# Side-chain replacements in a nanobody directed at a peptidyl-prolyl cis-trans isomerase

The target, a peptidyl-prolyl cis-trans isomerase: MTTSPIATATATMHTNRGDIKIALFGNHAPKTVANFVGLAQGTKEYSTTNASGGSSGPFYDGAVFHRVIGGFMIQGGDPTGTGRGGPGYKFEDEFHPELVFDKPYLLAMANAGPGTNGSQFFITVGQTPHLNRKHTIFGEVVDPDSRGVVDAIANTATDRGDRPTEPVVIESVTVS

The starting nanobody: EVQLVESGGGLVQAGGSLRLSCVASGIIVELRMLAWYRQPPGNERDWVATIYKEEIFYADSVKGRFTVSRDNAKNTLYLQMNSLEPEDTATYYCWDYKNKIWGQGTLVTVSS

In silico complex, binder last:
């Protein structure tokens, strides 16, 4: 069965490379979707500095995709841009049997091992079965134009640390 | 032009070993995210292992029996297969994530 789960909300990441519309799976990963939406809208409390340099408000505004590996994924959501930042808290994984890394354009949480989800996320651009049951999948980019934006970001020039040489910036995130 | 050429397949008894090679041109194996996949007769391709930089990931079905390595001077990716079982019978492919290119495959047949 290749049908996508039913979305409970849609996020649009407005980036300096274009808009990425993402279906969010709030029934499959409710805590993860609530965390992402709350950080994006500035309605979730966090104890670290957000990507705009403030201590409250939209967490992801100004964050970059700091790690990009062509054919694999694009990763962002760290307000520091170093790969080591987050919101000052961690929360549990939400694996669902129907959500596996068997297709591209899945939105999933980055982490540092079991139960260490914070703010960082990635969007896949290929099949990544080595990530199954290690990263909570909580959304999918379905829209073809949005998939084109993700692909363009995935193919941007990067340095040896997989960082885009020209910054890819999330200017804002809207949820509907 | 990117090319991946697998070799080293053949017929082997259960319990035996084989080493597959994937010789690359048009990419640098040391710098690339690469994978081994296999296609059992009449089935879809199954993921076997992935390598990127110092990290190597294995499917549960092959952990402890298969080892991925590189020879950067020969621009070659290897799959060492030990303790082979009849269920390992498949055509084995290497895959370049970035260019989305498969090799032609090399057939491994494990007899019981």
């Amino acid at each position: 069965m290749t049908t996508s789960p039913i979305a409970t909300a849609t996020a649009t990441m407005h980036t300096n490379r274009g808009d990425i519309k993402i279906a969010l799976f709030g029934n499959h990963a409710p805590k993860t979707v609530a965390n992402f939406v709350g950080l994006a809208q500035g309605t979730k409390e966090y104890s670290t500095t957000n990507a705009s340099g403030g201590s409250s408000g939209p967490f992801y505004d100004g964050a970059v995709f700091h790690r990009v590996i062509g054919g694999f994924m694009i990763q962002g959501g760290d307000p520091t841009g170093t790969g080591r930042g987050g919101p000052g808290y961690k929360f549990e994984d939400e694996f669902h049997p129907e959500l596996v890394f068997d297709k591209p354009y899945l939105l999933a949480m980055a982490n540092a091992g079991p139960g260490t989800n914070g703010s960082q996320f990635f969007i896949t651009v290929g099949q990544t079965p080595h990530l199954n049951r290690k990263h909570t999948i909580f959304g999918e980019v379905v829209d073809p134009d949005s998939r084109g934006v993700v692909d363009a970001i995935a193919n941007t020039a990067t340095d040896r640390g997989d960082r885009p040489t020209e910054p890819v910036v999330i200017e804002s995130v809207t949820v509907s | 032009e990117v090319q991946l050429v697998e070799s080293g397949g053949g017929l082997v008894q259960a319990g035996g070993s084989l080493r597959l090679s994937c010789v690359a041109s048009g990419i640098i194996v040391e710098l690339r995210m690469l994978a081994w996949y296999r296609q059992p007769p009449g089935n879809e391709r199954d993921w076997v292992a992935t390598i990127y930089k110092e990290e190597i990931f294995y499917a549960d079905s092959v952990k402890g029996r298969f080892t991925v390595s590189r020879d950067n001077a020969k621009n070659t990716l290897y799959l060492q297969m030990n303790s082979l079982e009849p269920e390992d019978t498949a055509t084995y492919y290497c895959w370049d994530y970035k260019n989305k290119i498969w090799g032609q495959g090399t057939l491994v047949t494990v007899s019981s």

Structures and binding effects alike were predictions from modelled interfaces, with nothing measured. Residues are numbered sequentially along each chain, without an antibody numbering scheme.

## The site

The nanobody began against a surface comprising the target's strand residues Ile69 and Phe72, the loop residues Gly70 and Gly71 between them, a helical segment bearing Pro129 and His130, and a loop bearing Arg160 and Asp162.

The binder's framework Trp47 rested on Pro129 and His130, and its CDR2 residues Thr50 and Phe57 also met His130. Further along the site, binder Tyr52 lay against Ile69 and hydrogen-bonded to Asp162, while binder Lys53 formed a salt bridge with Asp162 and a hydrogen bond to the Arg160 backbone. Met33 of CDR1 covered Phe72, and Tyr97 and Lys98 of CDR3 lay against Gly71 and Gly70, respectively.

Each mutant was built on and compared with the template, the best design up to that point.

## Y52R and F57D

This CDR2 double mutant was far less likely to bind, by the model. Arg52 kept the contact with target Ile69 and exchanged the hydrogen bond to Asp162 for a salt bridge, but brought positive charge close to the target's Arg67. Asp57 still met target His130 and paired with Lys134. Binder Met33 reached His130, while binder Lys53 lost its bond to the Arg160 backbone. Charge repulsion and the loss of aromatic surface may have outweighed the new ion pairs. The template was retained.

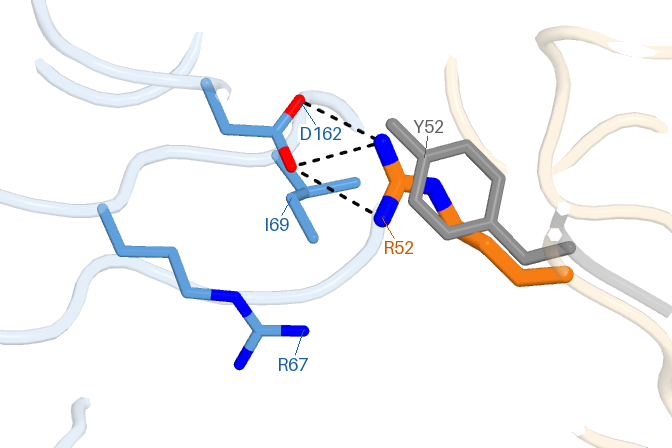
The Y52R replacement near target Arg67, Ile69 and Asp162, with the old side chain in gray, the new one in orange and target residues in blue. Dashes in these pictures mark polar contacts in a single prediction; only those that persist from model to model count as bonds in the text.

## Y52R and K98R

The calculation disfavored this pair, leaving the template unchanged. Arg52 again touched target Ile69 and bridged to Asp162 at the price of approaching Arg67. In CDR3, Arg98 lay against target Gly70 as the lysine had. Position 52 was therefore the likelier source of the penalty, although the replacements were not separated.

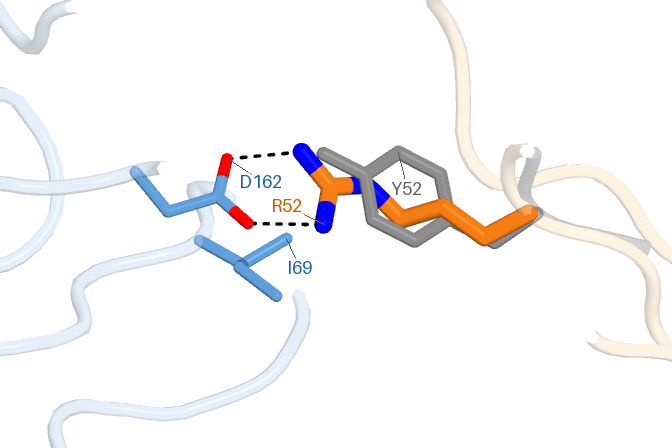
The Y52R replacement beside target Ile69 and Asp162.

## Y97N and K100N

With these two asparagines in CDR3, the nanobody was expected to be a weaker binder and was set aside. Asn97 preserved the tyrosine's contact with target Gly71 and added a hydrogen bond to its backbone. Lys100 had only grazed target Val125, and Asn100 had no lasting partner. An amide must give up water to bond at an interface, so the new bond may have brought little net gain.

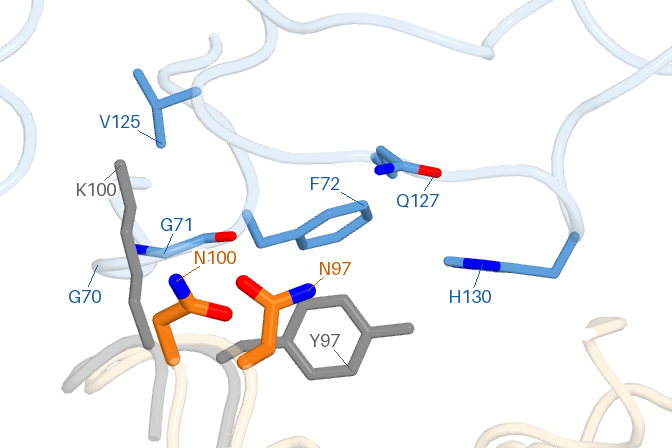
The Y97N and K100N replacements with target Gly70, Gly71, Phe72, Val125, Gln127 and His130.

## L31R and F57W

This mutant was predicted to bind more tightly and became the template. In CDR1, Leu31 had made no persistent target contact, and Arg31 merely came near the like-charged Arg160 of the target. Trp57 took over the phenylalanine's place against target His130. The broader indole ring plausibly covered the histidine better, but the gain could be assigned only to the pair.

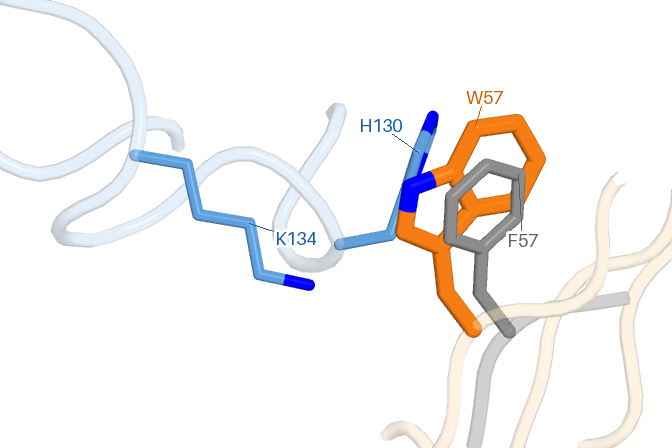
The F57W replacement beside target His130 and Lys134.

## K53N and K98H

These replacements ranked far worse and were discarded. Lys53 of CDR2 had engaged both the Asp162 carboxylate and the Arg160 backbone of the target, whereas the shorter, neutral Asn53 held neither. His98 lay against target Ile69 where Lys98 had met Gly70, and binder Met33 gained contact with His130. Loss of the lysine's hold on the Asp162 loop was the most evident explanation, though His98 may have contributed.

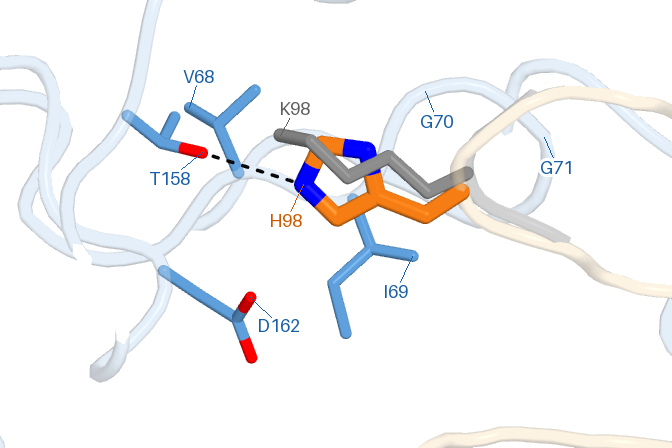
The K98H replacement, with the old binder laid onto the new pose, near target Val68, Ile69, Gly70, Gly71, Thr158 and Asp162.

## Y97L

Leucine at this CDR3 position was favored by the calculation and was carried forward. In the template, Tyr97 had lain against target Gly71 and His130 and hydrogen-bonded to the latter. Leu97 only brushed Gly71 and Gln127. The contacts did not explain the improvement, but the tyrosine's hydrogen bond was evidently dispensable here.

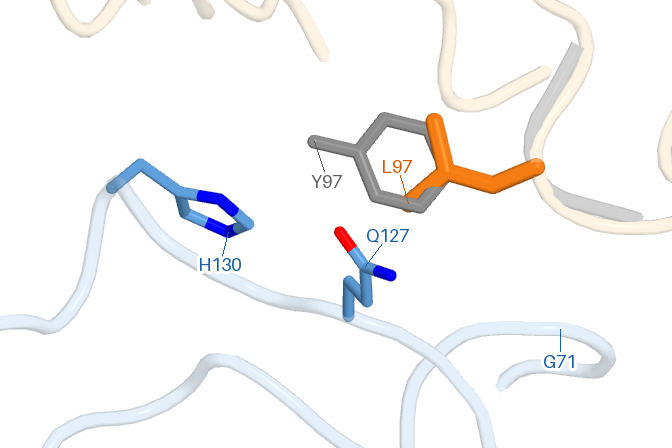
The Y97L replacement with target Gly71, Gln127 and His130.

## L97E

The glutamate mutant was predicted to bind more weakly, so leucine stayed. Glu97 sat more firmly on target Gly71 than Leu97 had, and binder Lys100 gained a hydrogen bond to the Gly71 backbone. The carboxylate formed no salt bridge with the target, however, and the cost of partly desolvating it may have exceeded those gains.

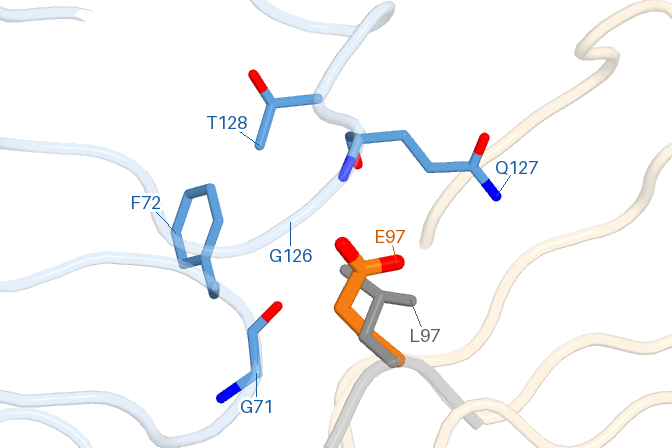
The L97E replacement near target Gly71, Phe72, Gly126, Gln127 and Thr128.

## T50V

This CDR2 replacement made the nanobody more likely to bind, by the model, and entered the template. Both threonine and valine rested against target His130. The two are nearly the same shape, with a methyl group in valine standing where threonine has a hydroxyl. That hydroxyl had made no hydrogen bond to the target, so a wholly nonpolar surface probably suited the contact better.

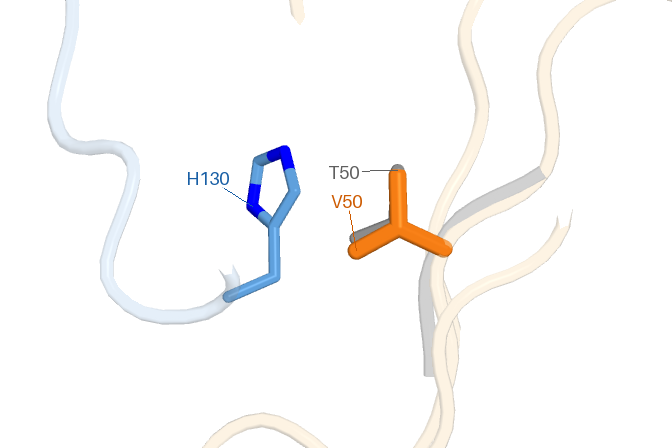
The T50V replacement against target His130.

## L97T

The mutant ranked about level with the template, which was kept. Leu97 had been in marginal contact with target Gly71, while Thr97 settled against both Gly71 and Phe72. Closer contact at this position again failed to yield a predicted advantage.

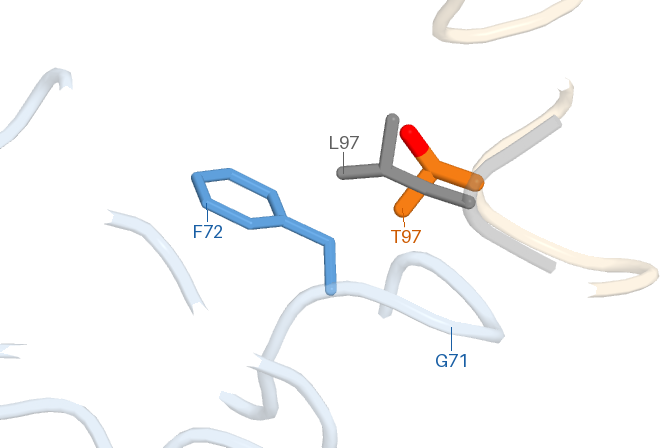
The L97T replacement beside target Gly71 and Phe72.

## R32H and L97Y

This combination was expected to be a stronger binder and was adopted as the template. Neither Arg32 nor His32 of CDR1 made steady contact with the target. The restored Tyr97 spanned target Gly71 and His130, where leucine had just skimmed Gly71.

Leucine had earlier outranked tyrosine, but that was before Val50 and His32 were present. The preference at position 97 may have depended on its surroundings, or His32 may have acted indirectly, for example on loop shape. The paired replacement could not distinguish these possibilities.

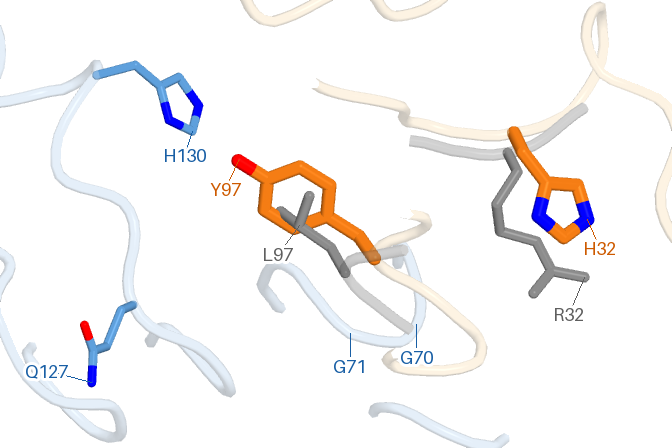
The L97Y and R32H replacements with target Gly70, Gly71, Gln127 and His130.

## E30D and V50T

The calculation strongly disfavored this mutant, and it was dropped. Position 30 of CDR1 had no stable target contact as either glutamate or aspartate, and Thr50 met target His130 as Val50 had. Returning the hydroxyl agreed in direction with the earlier single replacement, but the contacts did not account for so large a loss, and an indirect effect of Asp30 remained possible.

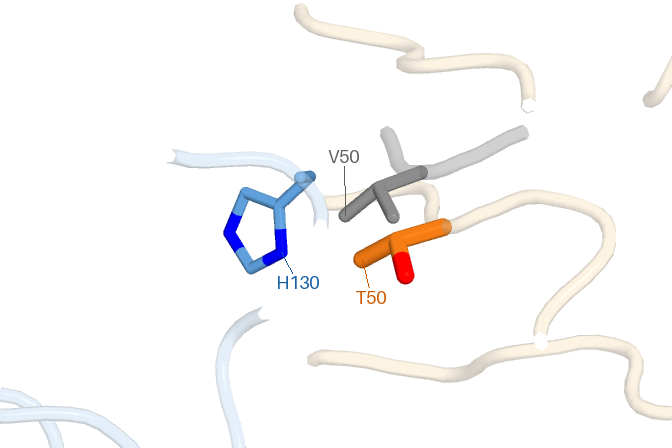
The V50T replacement against target His130.

## Y52E

Glutamate here was predicted to bind far more weakly, and Tyr52 was kept. The tyrosine had lain against target Ile69 and Asp162 and hydrogen-bonded to the aspartate. Glu52 still touched Ile69 and bridged to Arg67, but placed negative charge near Asp162. Binder Trp57 gained contact with Lys134, while binder Lys53 lost the Arg160 backbone and Tyr97 lost His130.

This mirrored the arginine mutants. Position 52 lay between opposite charges on the target, so a charge of either sign attracted one neighbor and presumably repelled the other.

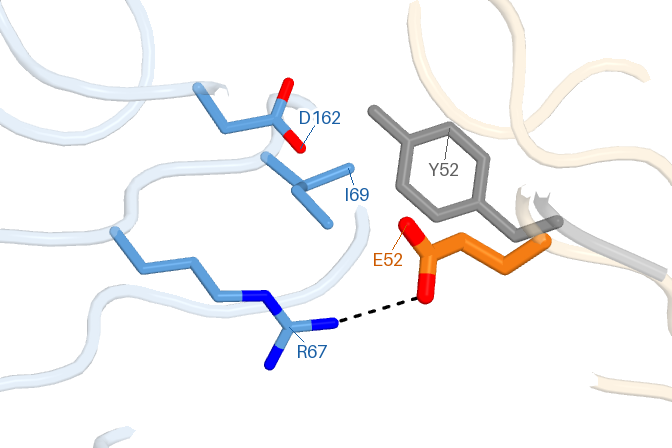
The Y52E replacement with target Arg67, Ile69 and Asp162.

## Y52L and E55L

With both CDR2 leucines, the nanobody ranked far worse, and the template stood. Leu52 made nonpolar contact with target Ile69 and Phe72 but could not supply the tyrosine's hydrogen bond to Asp162. Glu55 had formed a salt bridge with target Arg67, whereas Leu55 found no regular partner. Binder Tyr97 also lost His130. Added hydrophobic contact apparently could not make up for the missing polar interactions.

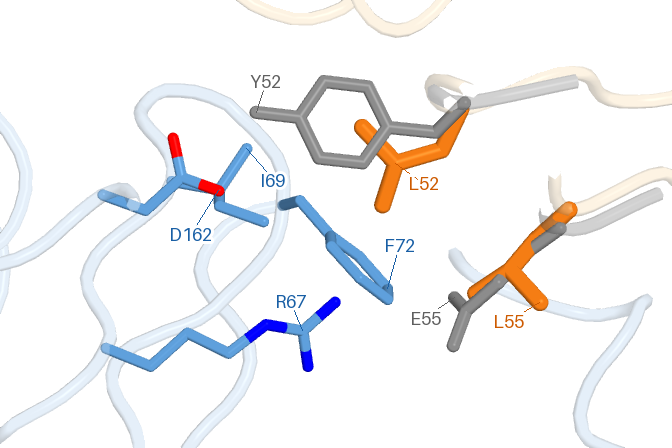
The Y52L and E55L replacements near target Arg67, Ile69, Phe72 and Asp162.

## V50Y and E55K

This mutant was much less likely to bind, by the model, and was rejected. Val50 had rested on target His130 and Glu55 had paired with target Arg67, but the mutant could not be placed reliably, so its contacts were unknown. Tyrosine may have been too bulky for the valine's space, and lysine may have turned an attraction into a repulsion.

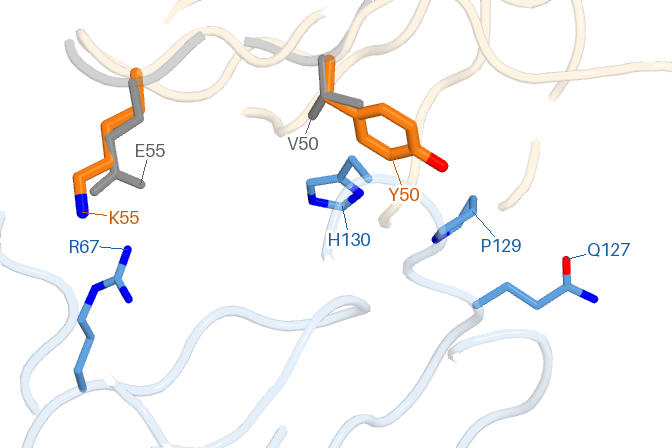
The V50Y and E55K replacements with target Arg67, Gln127, Pro129 and His130.

## W57H

Histidine was expected to make a much weaker binder, so tryptophan remained. Trp57 had covered target His130 and Leu131, while His57 reached only His130, and binder Tyr97 lost its own contact with that residue. This single replacement suggested that the helical segment called for a large, mostly nonpolar ring, in keeping with the earlier aspartate and tryptophan mutants.

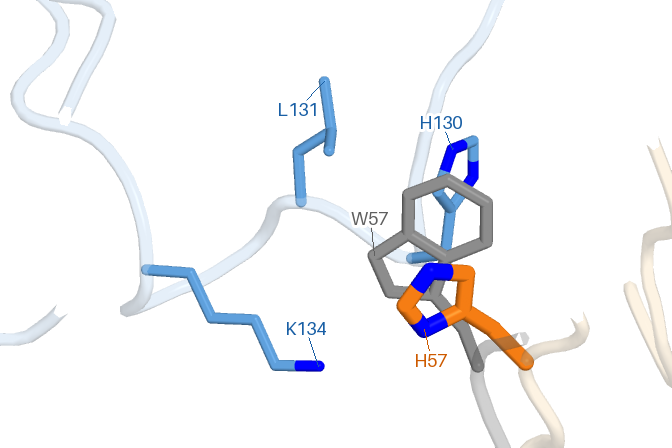
The W57H replacement beside target His130, Leu131 and Lys134.

## Y52L and Y97N

Replacing both tyrosines was disfavored by the calculation, and the template was unchanged. Leu52 again touched target Ile69 and Phe72 while giving up Asp162. Asn97 stayed on Gly71 and hydrogen-bonded to the backbones of Gly71 and Gln127, but left His130. Elsewhere, binder Tyr37 bonded to target Gln127, Trp95 leaned on the same residue, and Lys98 reached Gly71. These additions seemingly did not offset the interactions lost with the tyrosines.

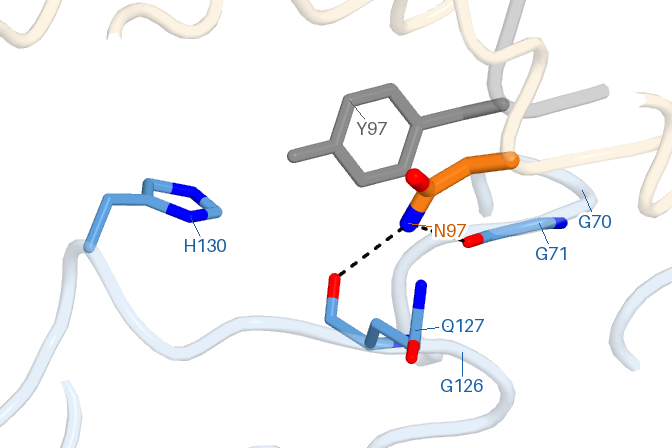
The Y97N replacement with target Gly70, Gly71, Gly126, Gln127 and His130.

## The resulting design

The best design was the template established by R32H and L97Y. It differed from the start by L31R, R32H, T50V and F57W, had a confidently modelled interface, and was predicted to bind far more tightly than the starting nanobody.

Its sequence: EVQLVESGGGLVQAGGSLRLSCVASGIIVERHMLAWYRQPPGNERDWVAVIYKEEIWYADSVKGRFTVSRDNAKNTLYLQMNSLEPEDTATYYCWDYKNKIWGQGTLVTVSS

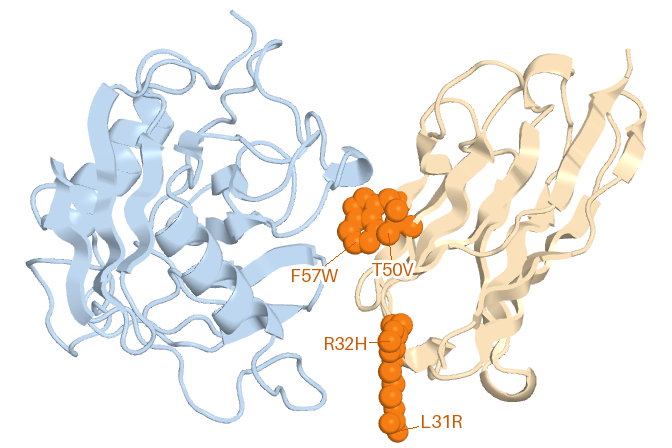
The final complex, with the target in pale blue, the binder in pale orange and the side chains that differ from the start as orange spheres.

## What the target wants from a binder

The predictions favored a largely nonpolar, aromatic enclosure around target His130, built from binder Met33, Trp47, Val50, Trp57 and Tyr97. Position 50 did best with a compact nonpolar side chain, and position 57 with a broad ring that also reached target Leu131. Met33 and Trp47, which also covered Phe72 and Pro129, were never varied.

At the charged part of the site, the calculations favored neutral Tyr52, able both to cover target Ile69 and to hydrogen-bond to Asp162. Its binder neighbors supplied matched charges, Lys53 for Asp162 and Glu55 for Arg67, although each was replaced only alongside another residue. Position 97, over target Gly71, accepted tyrosine, leucine or threonine, with the order possibly depending on context.

The models argued against either charge at binder position 52, a smaller polar residue at 57, and glutamate at 97. Mutants carrying asparagine at 97 or lacking Lys53 or Glu55 also ranked worse. A new salt bridge or hydrogen bond was a poor guide to predicted affinity when it came with a nearby like charge or displaced an established contact.